# Side-chain requirements of a minibinder against a Pseudomonas viridiflava helix-turn-helix protein

The target was a helix-turn-helix domain-containing protein from Pseudomonas viridiflava, or possibly one domain of it. Its site comprised two helical stretches and the loop between them, where aliphatic side chains lay among charged ones.

Target sequence: MDLAERLRNERVRLGLTQAQLAALVGIQPNEQCLYENGSSLPRADYLMCVAGVEMDVQYILLGMRNPPAQSPLSHTEGLLIQSLRGLHAEDVHAVVQISETLEKATRIGKKVDPMLELRLAALASDKCQRQCVVDHMPRTVF

Starting three-helix minibinder: SPREKRMMRGIIAANLAIVKARVKANGGRYARTTILLVQETIELLAENEGISVEEAEDRIIEDLA

The two are predicted to dock like this:
Amino acid sequence: MDLAERLRNERVRLGLTQAQLAALVGIQPNEQCLYENGSSLPRADYLMCVAGVEMDVQYILLGMRNPPAQSPLSHTEGLLIQSLRGLHAEDVHAVVQISETLEKATRIGKKVDPMLELRLAALASDKCQRQCVVDHMPRTVF
Amino acid sequence: SPREKRMMRGIIAANLAIVKARVKANGGRYARTTILLVQETIELLAENEGISVEEAEDRIIEDLA
């Protein structure tokens, strides 16, 4: 796909006729036609004008789409990204997996098991009471 | 595989550490989202260790006690 074809594709994507685009950028309709059939190369002043009407000039010239604009990052997100850049790839993968399990646990539509809720509330009540804790006898979860 | 089981044990341990930190920050109480994290962690443990959900729940409750 060449430049002329990509230029036509961008005009069509925006829902403009050749005459409408030509009017917007201040050229004759036949000049637009010559750009789109490859008989004439667009000049830089033309390309600056079409950028102003939201045509993707990087795509037209290079065949490469601009990456989407990055969403604003929170301060905490920024700190996380900086920390990840200092980690080995295996550790980055582990952080990603932990993050995925946490996100899964908070998805909309998840229902709390009422019996588990009661058992956990009983734990909270027991810890609030002032009682001696017996010496630890470690029992592994695994 | 043994490597995958060891990695999943690390994830389960990390989830339990997060639960404990959330409960401490919440005055010893379990918020809804923390209960859901415990539920998910119970299922991960049961699958990874090849035990029943009931046994996994018992082990996690004892660890949180």

All structures and effects on binding described here were computed, and none was measured in an experiment. Each mutant was made from the parent, the best design up to that point, and compared with it. Residues numbered up to 65 are the binder's; those cited from 90 upward are the target's.

## 1. L16→A + Y30→Q + L36→A

With L16→A + Y30→Q + L36→A, the modelled interface deteriorated, and the starting design remained the parent. In helix 1, A16 lost the leucine's contact with target V141. In helix 2, A36 still met A105 and K110 but fell short of V112, while the loop residue Q30 stayed against L120. Reduced nonpolar packing was a plausible cause.

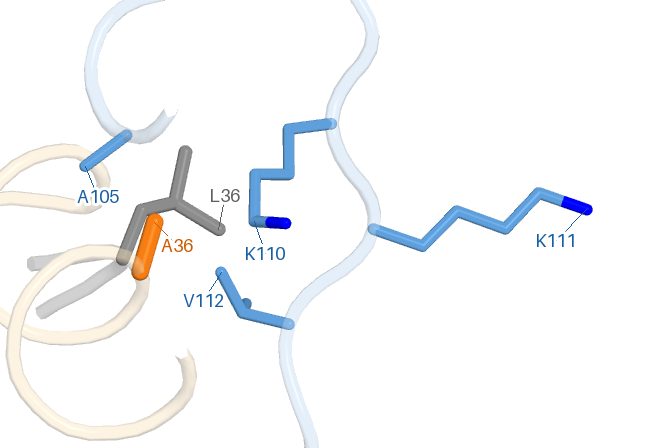
L36→A beside target A105, K110, K111 and V112, with the old side chain gray, the new one orange and target residues blue. The close-ups each come from a single predicted structure, whose polar contacts are dashed; the description keeps to bonds found in a majority of the models.

## 2. V23→A + Y30→F + E49→D

V23→A + Y30→F + E49→D left the modelled interface about the same and was not kept. F30 extended the tyrosine's contact with target L120 to L123 and A124. Position 23 had no stable partner in either form, and D49 lost a glancing contact with F142, as other packing on the target's tail also lapsed. Gains and losses may have cancelled.

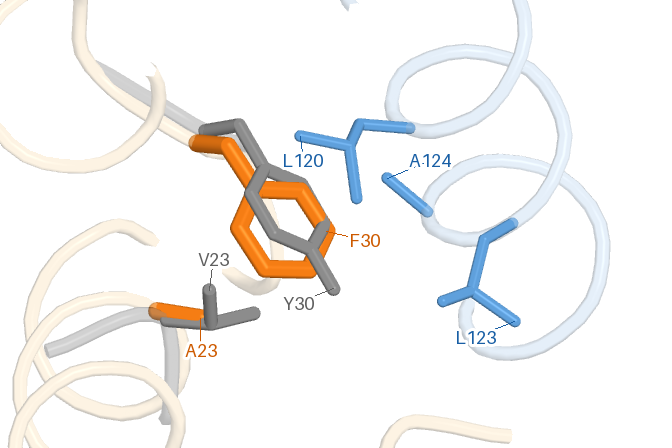
Y30→F + V23→A, with target L120, L123 and A124.

## 3. L45→M + E62→N

The modelled interface was essentially unchanged by L45→M + E62→N, so the parent stood. M45 in helix 2 gave up target V141 and F142, and N62 in helix 3 gave up R139. This suggested that the target's C-terminal tail contributed little.

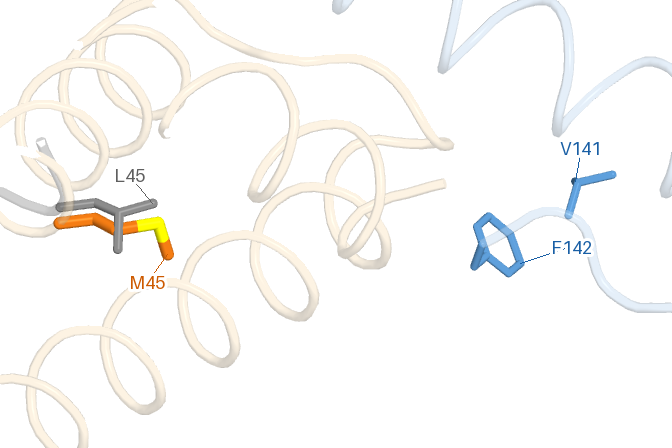
L45→M, with target V141 and F142.

## 4. T33→E + I42→A + D58→T

With T33→E + I42→A + D58→T, the modelled interface improved, and this mutant became the parent. In helix 2, E33 grazed target A105 where threonine had lacked a partner, and A42 withdrew from L116. In helix 3, T58 replaced a salt bridge to R119 with a hydrogen bond. These local changes did not readily explain the gain, although new helix 1 packing, of I11 on A94 and N15 on T101, may have helped.

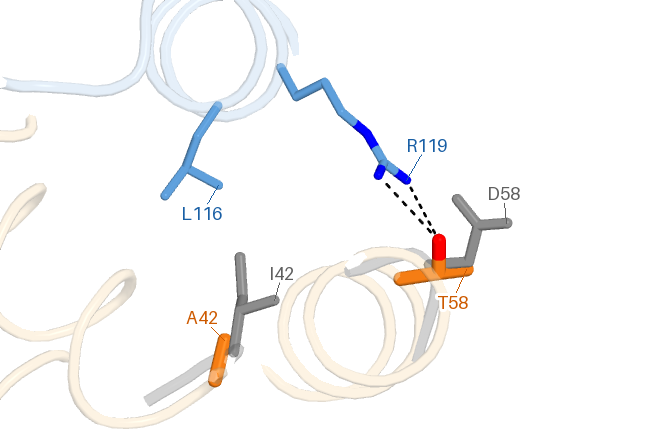
D58→T + I42→A, with target L116 and R119.

## 5. N15→L + E62→L

N15→L + E62→L improved the modelled interface greatly, and both mutations were carried forward. In helix 1, N15 had touched only target T101, whereas L15 lay against both I98 and T101. L62 lost the glutamate's marginal contact with R139. Leucine plausibly suited this largely nonpolar patch better than an amide, which is costly to remove from water, but the two mutations were not separated here.

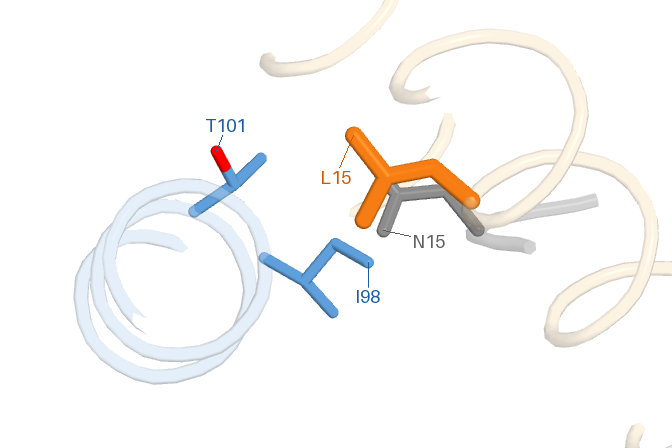
N15→L, with target I98 and T101.

## 6. E33→A + L36→V + L64→K

The modelled interface deteriorated sharply under E33→A + L36→V + L64→K, and mutant 5 remained the parent. A33 left target T106 and only brushed A105, while K64 lost the backbone hydrogen bond to K127, perhaps through repulsion between the lysines. V36, like alanine earlier, failed to reach V112, hinting that this position needed leucine's length.

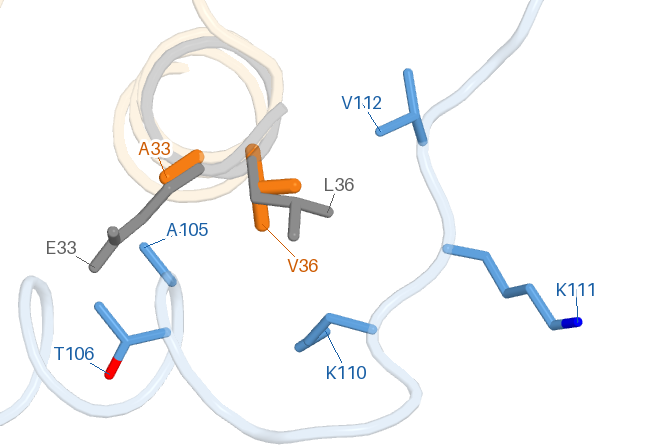
L36→V + E33→A, with target A105, T106, K110 and V112.

## 7. M8→Y + Y30→M + I61→D

After M8→Y + Y30→M + I61→D, the modelled interface deteriorated, and the mutant was discarded. Y8 in helix 1 preserved the contact with target Q97; M30 kept L120 but lost A124. In helix 3, D61 exchanged packing against R119 for a salt bridge. That ion pair may have been too little compensation for losing an aliphatic side chain and the ring at position 30.

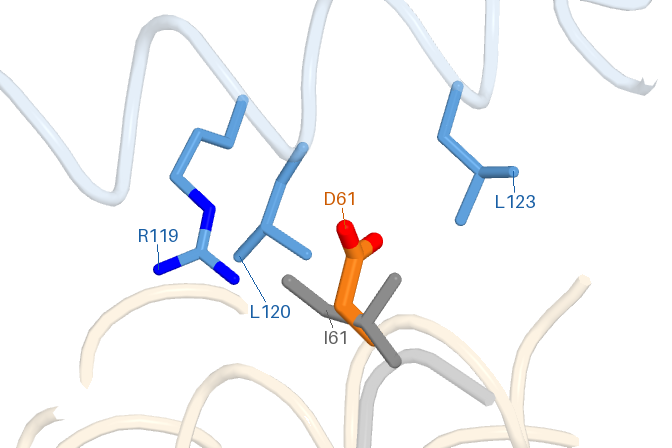
I61→D, with the old binder laid onto the new pose, beside target R119, L120 and L123.

## 8. Y30→F + L37→E

Y30→F + L37→E caused a large deterioration of the modelled interface and was dropped. F30 added target L123 to its neighbours, and E37 in helix 2 occupied the leucine's place against L102 and A105. Because F30 had been tolerated in mutant 2, the likelier explanation was the cost of holding a carboxylate against nonpolar side chains.

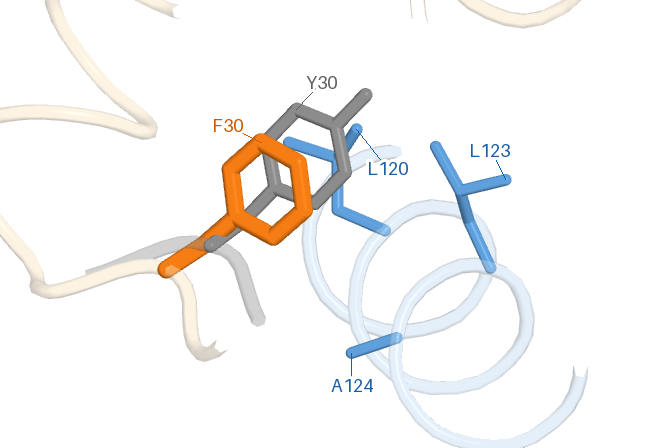
Y30→F, with target L120, L123 and A124.

## 9. R3→L + E33→D

R3→L + E33→D made little difference to the modelled interface, and the parent was retained. Near the start of helix 1, L3 forfeited the salt bridge to target E90, and the shorter D33 slipped from T106 to the edge of A105. Neither original contact appeared essential.

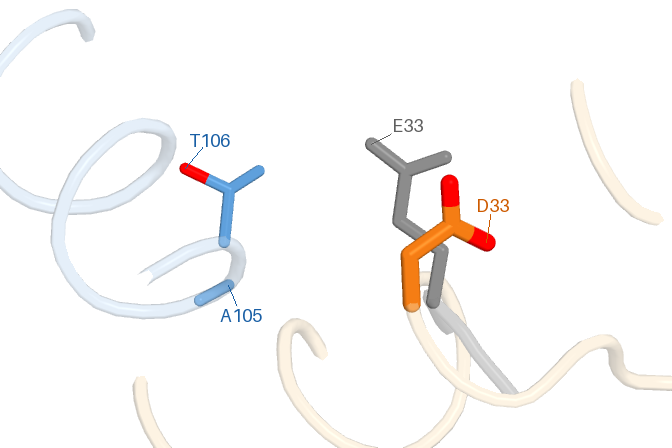
E33→D, with target A105 and T106.

## 10. G10→A + E43→D

The modelled interface held steady with G10→A + E43→D, which was not adopted. Neither position 10 in helix 1 nor position 43 in helix 2 engaged the target consistently, before or after mutation.

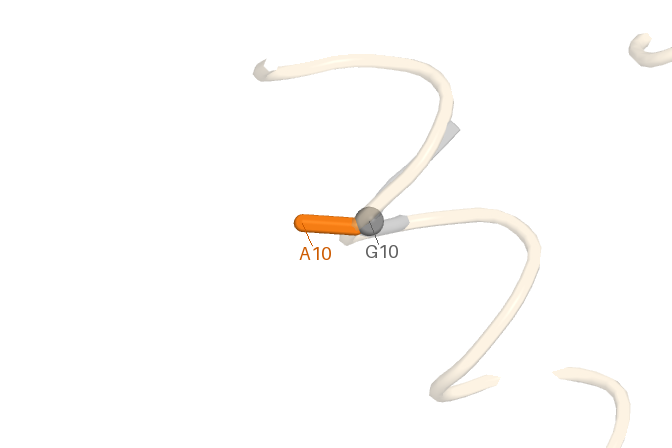
G10→A, with no target residue near enough to be drawn.

## 11. Y30→F + E33→N + D63→Y

Y30→F + E33→N + D63→Y left the modelled interface much as it was, and the parent stayed. F30 kept target L120 and traded A124 for L123, while N33 left T106 and skimmed A105. In helix 3, Y63 reached V141, which the aspartate had not, and helix 1 regained contacts with V141 and F142. The additional tail packing brought no evident benefit.

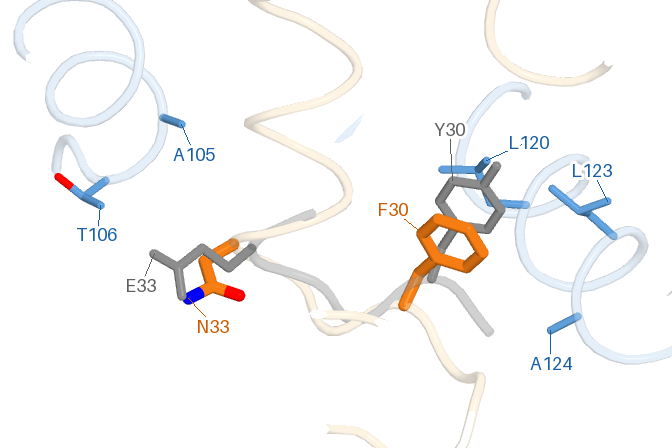
Y30→F + E33→N, with target A105, T106, L120, L123 and A124.

## 12. L15→F + R32→F + L36→I

On introducing L15→F + R32→F + L36→I, the modelled interface deteriorated severely, and the mutant was rejected. In the parent, L15 had covered target I98 and T101, R32 in helix 2 had hydrogen-bonded to the K110 backbone, and both R32 and L36 had rested on V112. The mutant could not be placed reliably, so its contacts were unknown. A phenylalanine side chain cannot donate such a hydrogen bond, and altered shapes at 15 and 36 may also have interfered.

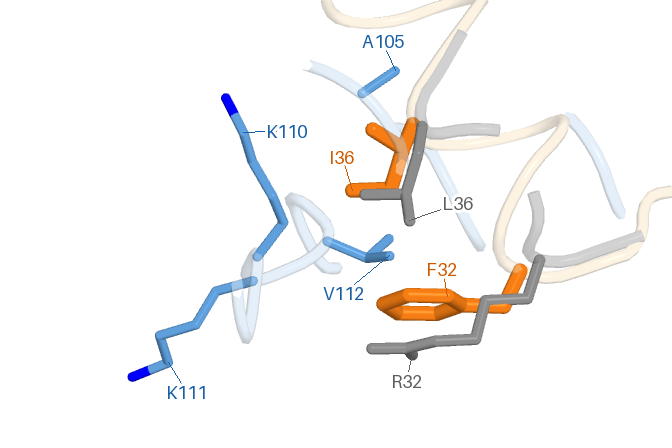
L36→I + R32→F, with target A105, K110, K111 and V112.

## 13. E4→R + L62→E

No appreciable change in the modelled interface followed E4→R + L62→E, and neither mutation was kept. Position 4 in helix 1 had no lasting contact with either charge, while the restored E62 lay against target R139. Tolerance of this reversion pointed to L15 as the probable source of the gain in mutant 5.

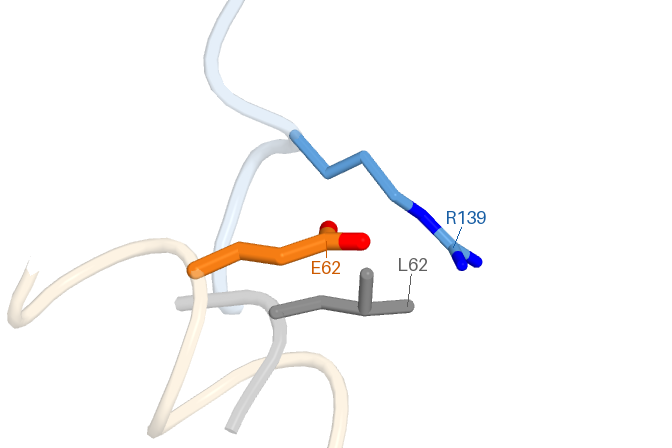
L62→E, with target R139.

## 14. L37→I + E40→L + L64→I

The modelled interface deteriorated with L37→I + E40→L + L64→I, leaving the parent in place. I37 retained target L102 and A105. In helix 2, L40 added T101 to its packing but lost the salt bridge to K110, and I64 swapped the backbone hydrogen bond to K127 for contact with L123. The new nonpolar contacts apparently did not make up for the polar ones lost.

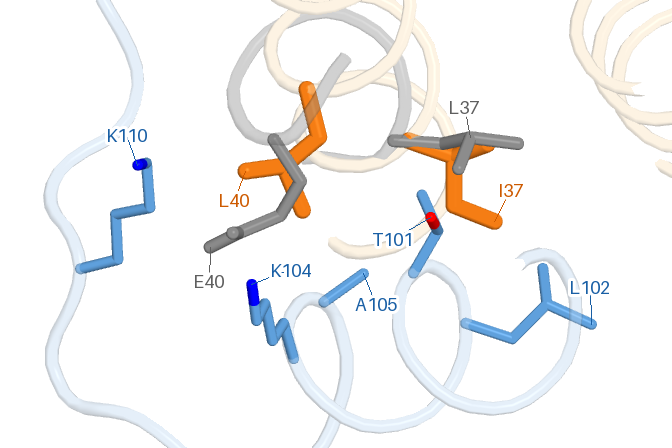
E40→L + L37→I, with target T101, L102, K104, A105 and K110.

## 15. A14→L + E40→R

A14→L + E40→R made the modelled interface deteriorate markedly and was set aside. L14 in helix 1 settled against target I98, which alanine had only grazed. R40 lost the salt bridge to K110 and brought a positive charge near K104. Together with mutant 14, this suggested that these lysines favored an acidic partner, although crowding by L14 could not be excluded.

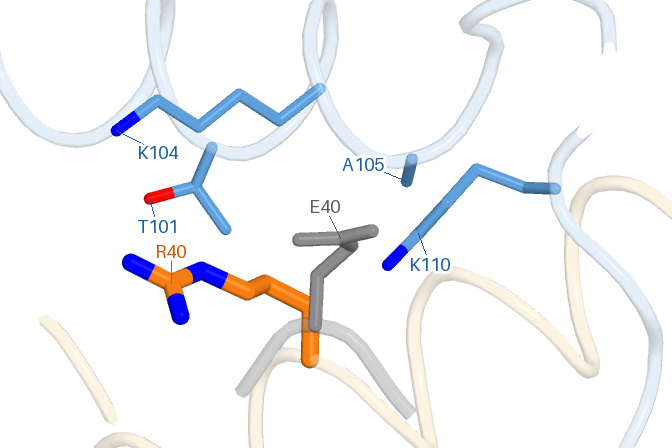
E40→R, with target T101, K104, A105 and K110.

## 16. I11→L + T41→N

With I11→L + T41→N, the modelled interface deteriorated substantially, and the parent was kept. In helix 1, L11 held target Q97 but shifted from A94 to I98; in helix 2, N41 lost a faint contact with T101. Binder M7, M8 and L44 also disengaged from E90, Q97 and T101, respectively. These modest substitutions may thus have disturbed the fit along that target helix.

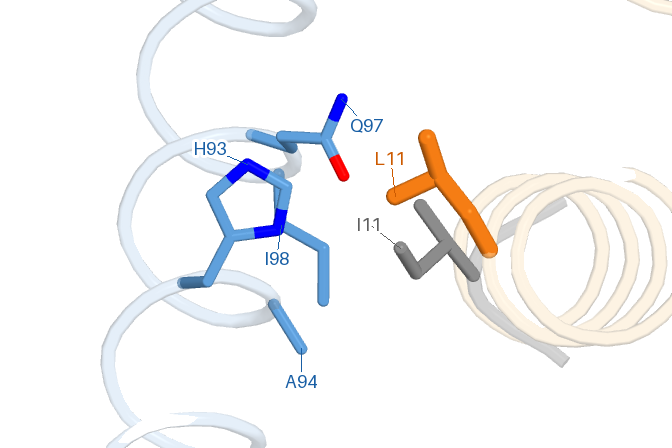
I11→L, with target H93, A94, Q97 and I98.

## 17. M8→F + E33→K

The modelled interface was largely indifferent to M8→F + E33→K, which was not carried forward. F8 lost the methionine's contact with target Q97, and K33 lost the glutamate's contact with T106. Both positions seemed peripheral, with even a charge reversal tolerated at 33.

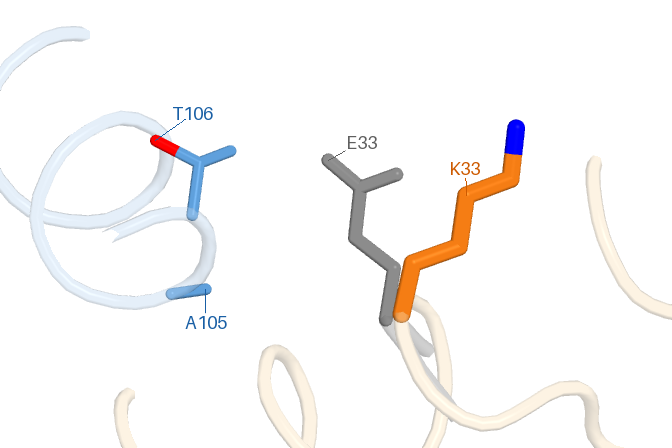
E33→K, with target A105 and T106.

## 18. L15→N + I61→V

Following L15→N + I61→V, the modelled interface deteriorated, and the mutant was not retained. N15 kept target T101 but lost I98, whereas V61 still lay against R119 as isoleucine had. The result agreed with a preference for leucine at 15, though the smaller V61 may have contributed.

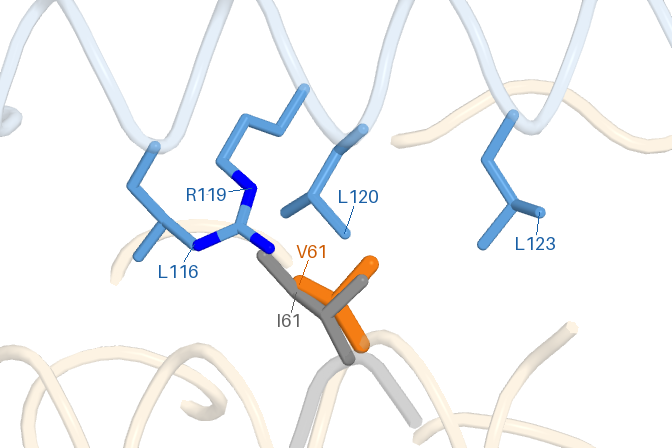
I61→V, with target L116, R119, L120 and L123.

## The resulting design and the target's preferences

The best design was mutant 5, which carried N15→L + T33→E + I42→A + D58→T + E62→L. Its modelled interface was greatly improved over the start and was predicted with confidence.

Final sequence: SPREKRMMRGIIAALLAIVKARVKANGGRYARETILLVQETAELLAENEGISVEEAETRIILDLA

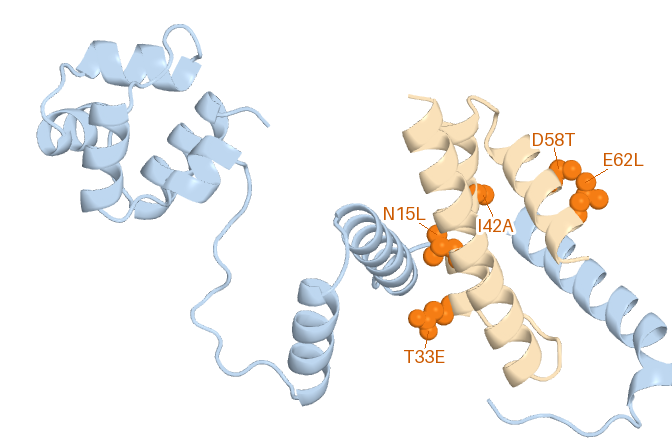
The final complex, with the target pale blue, the binder pale orange and side chains that differ from the start as orange spheres.

Since mutations always came in groups, preferences at single positions remained inferences. The predictions favored an aliphatic binder face along the target helix from A94 to A105: I11 against A94 and Q97, L15 against I98 and T101, and L37 against L102 and A105. At the target loop they favored L36, long enough to reach V112, and an acidic residue at 40 near K104 and K110. Binder R32 and Q39 hydrogen-bonded to that loop's backbone, and I35 and V38 covered L116 and L120, although Q39, I35 and V38 were never varied. Along the following target helix, the better models had an aromatic ring at 30, isoleucine at 61 and leucine at 64.

The predictions disfavored mutants with a polar residue at 15, a charge at 37, a shorter side chain at 36, or leucine or arginine at 40. Binder positions 3, 8, 33 and 62 appeared permissive, and extra contact with the target's tail offered no predicted advantage.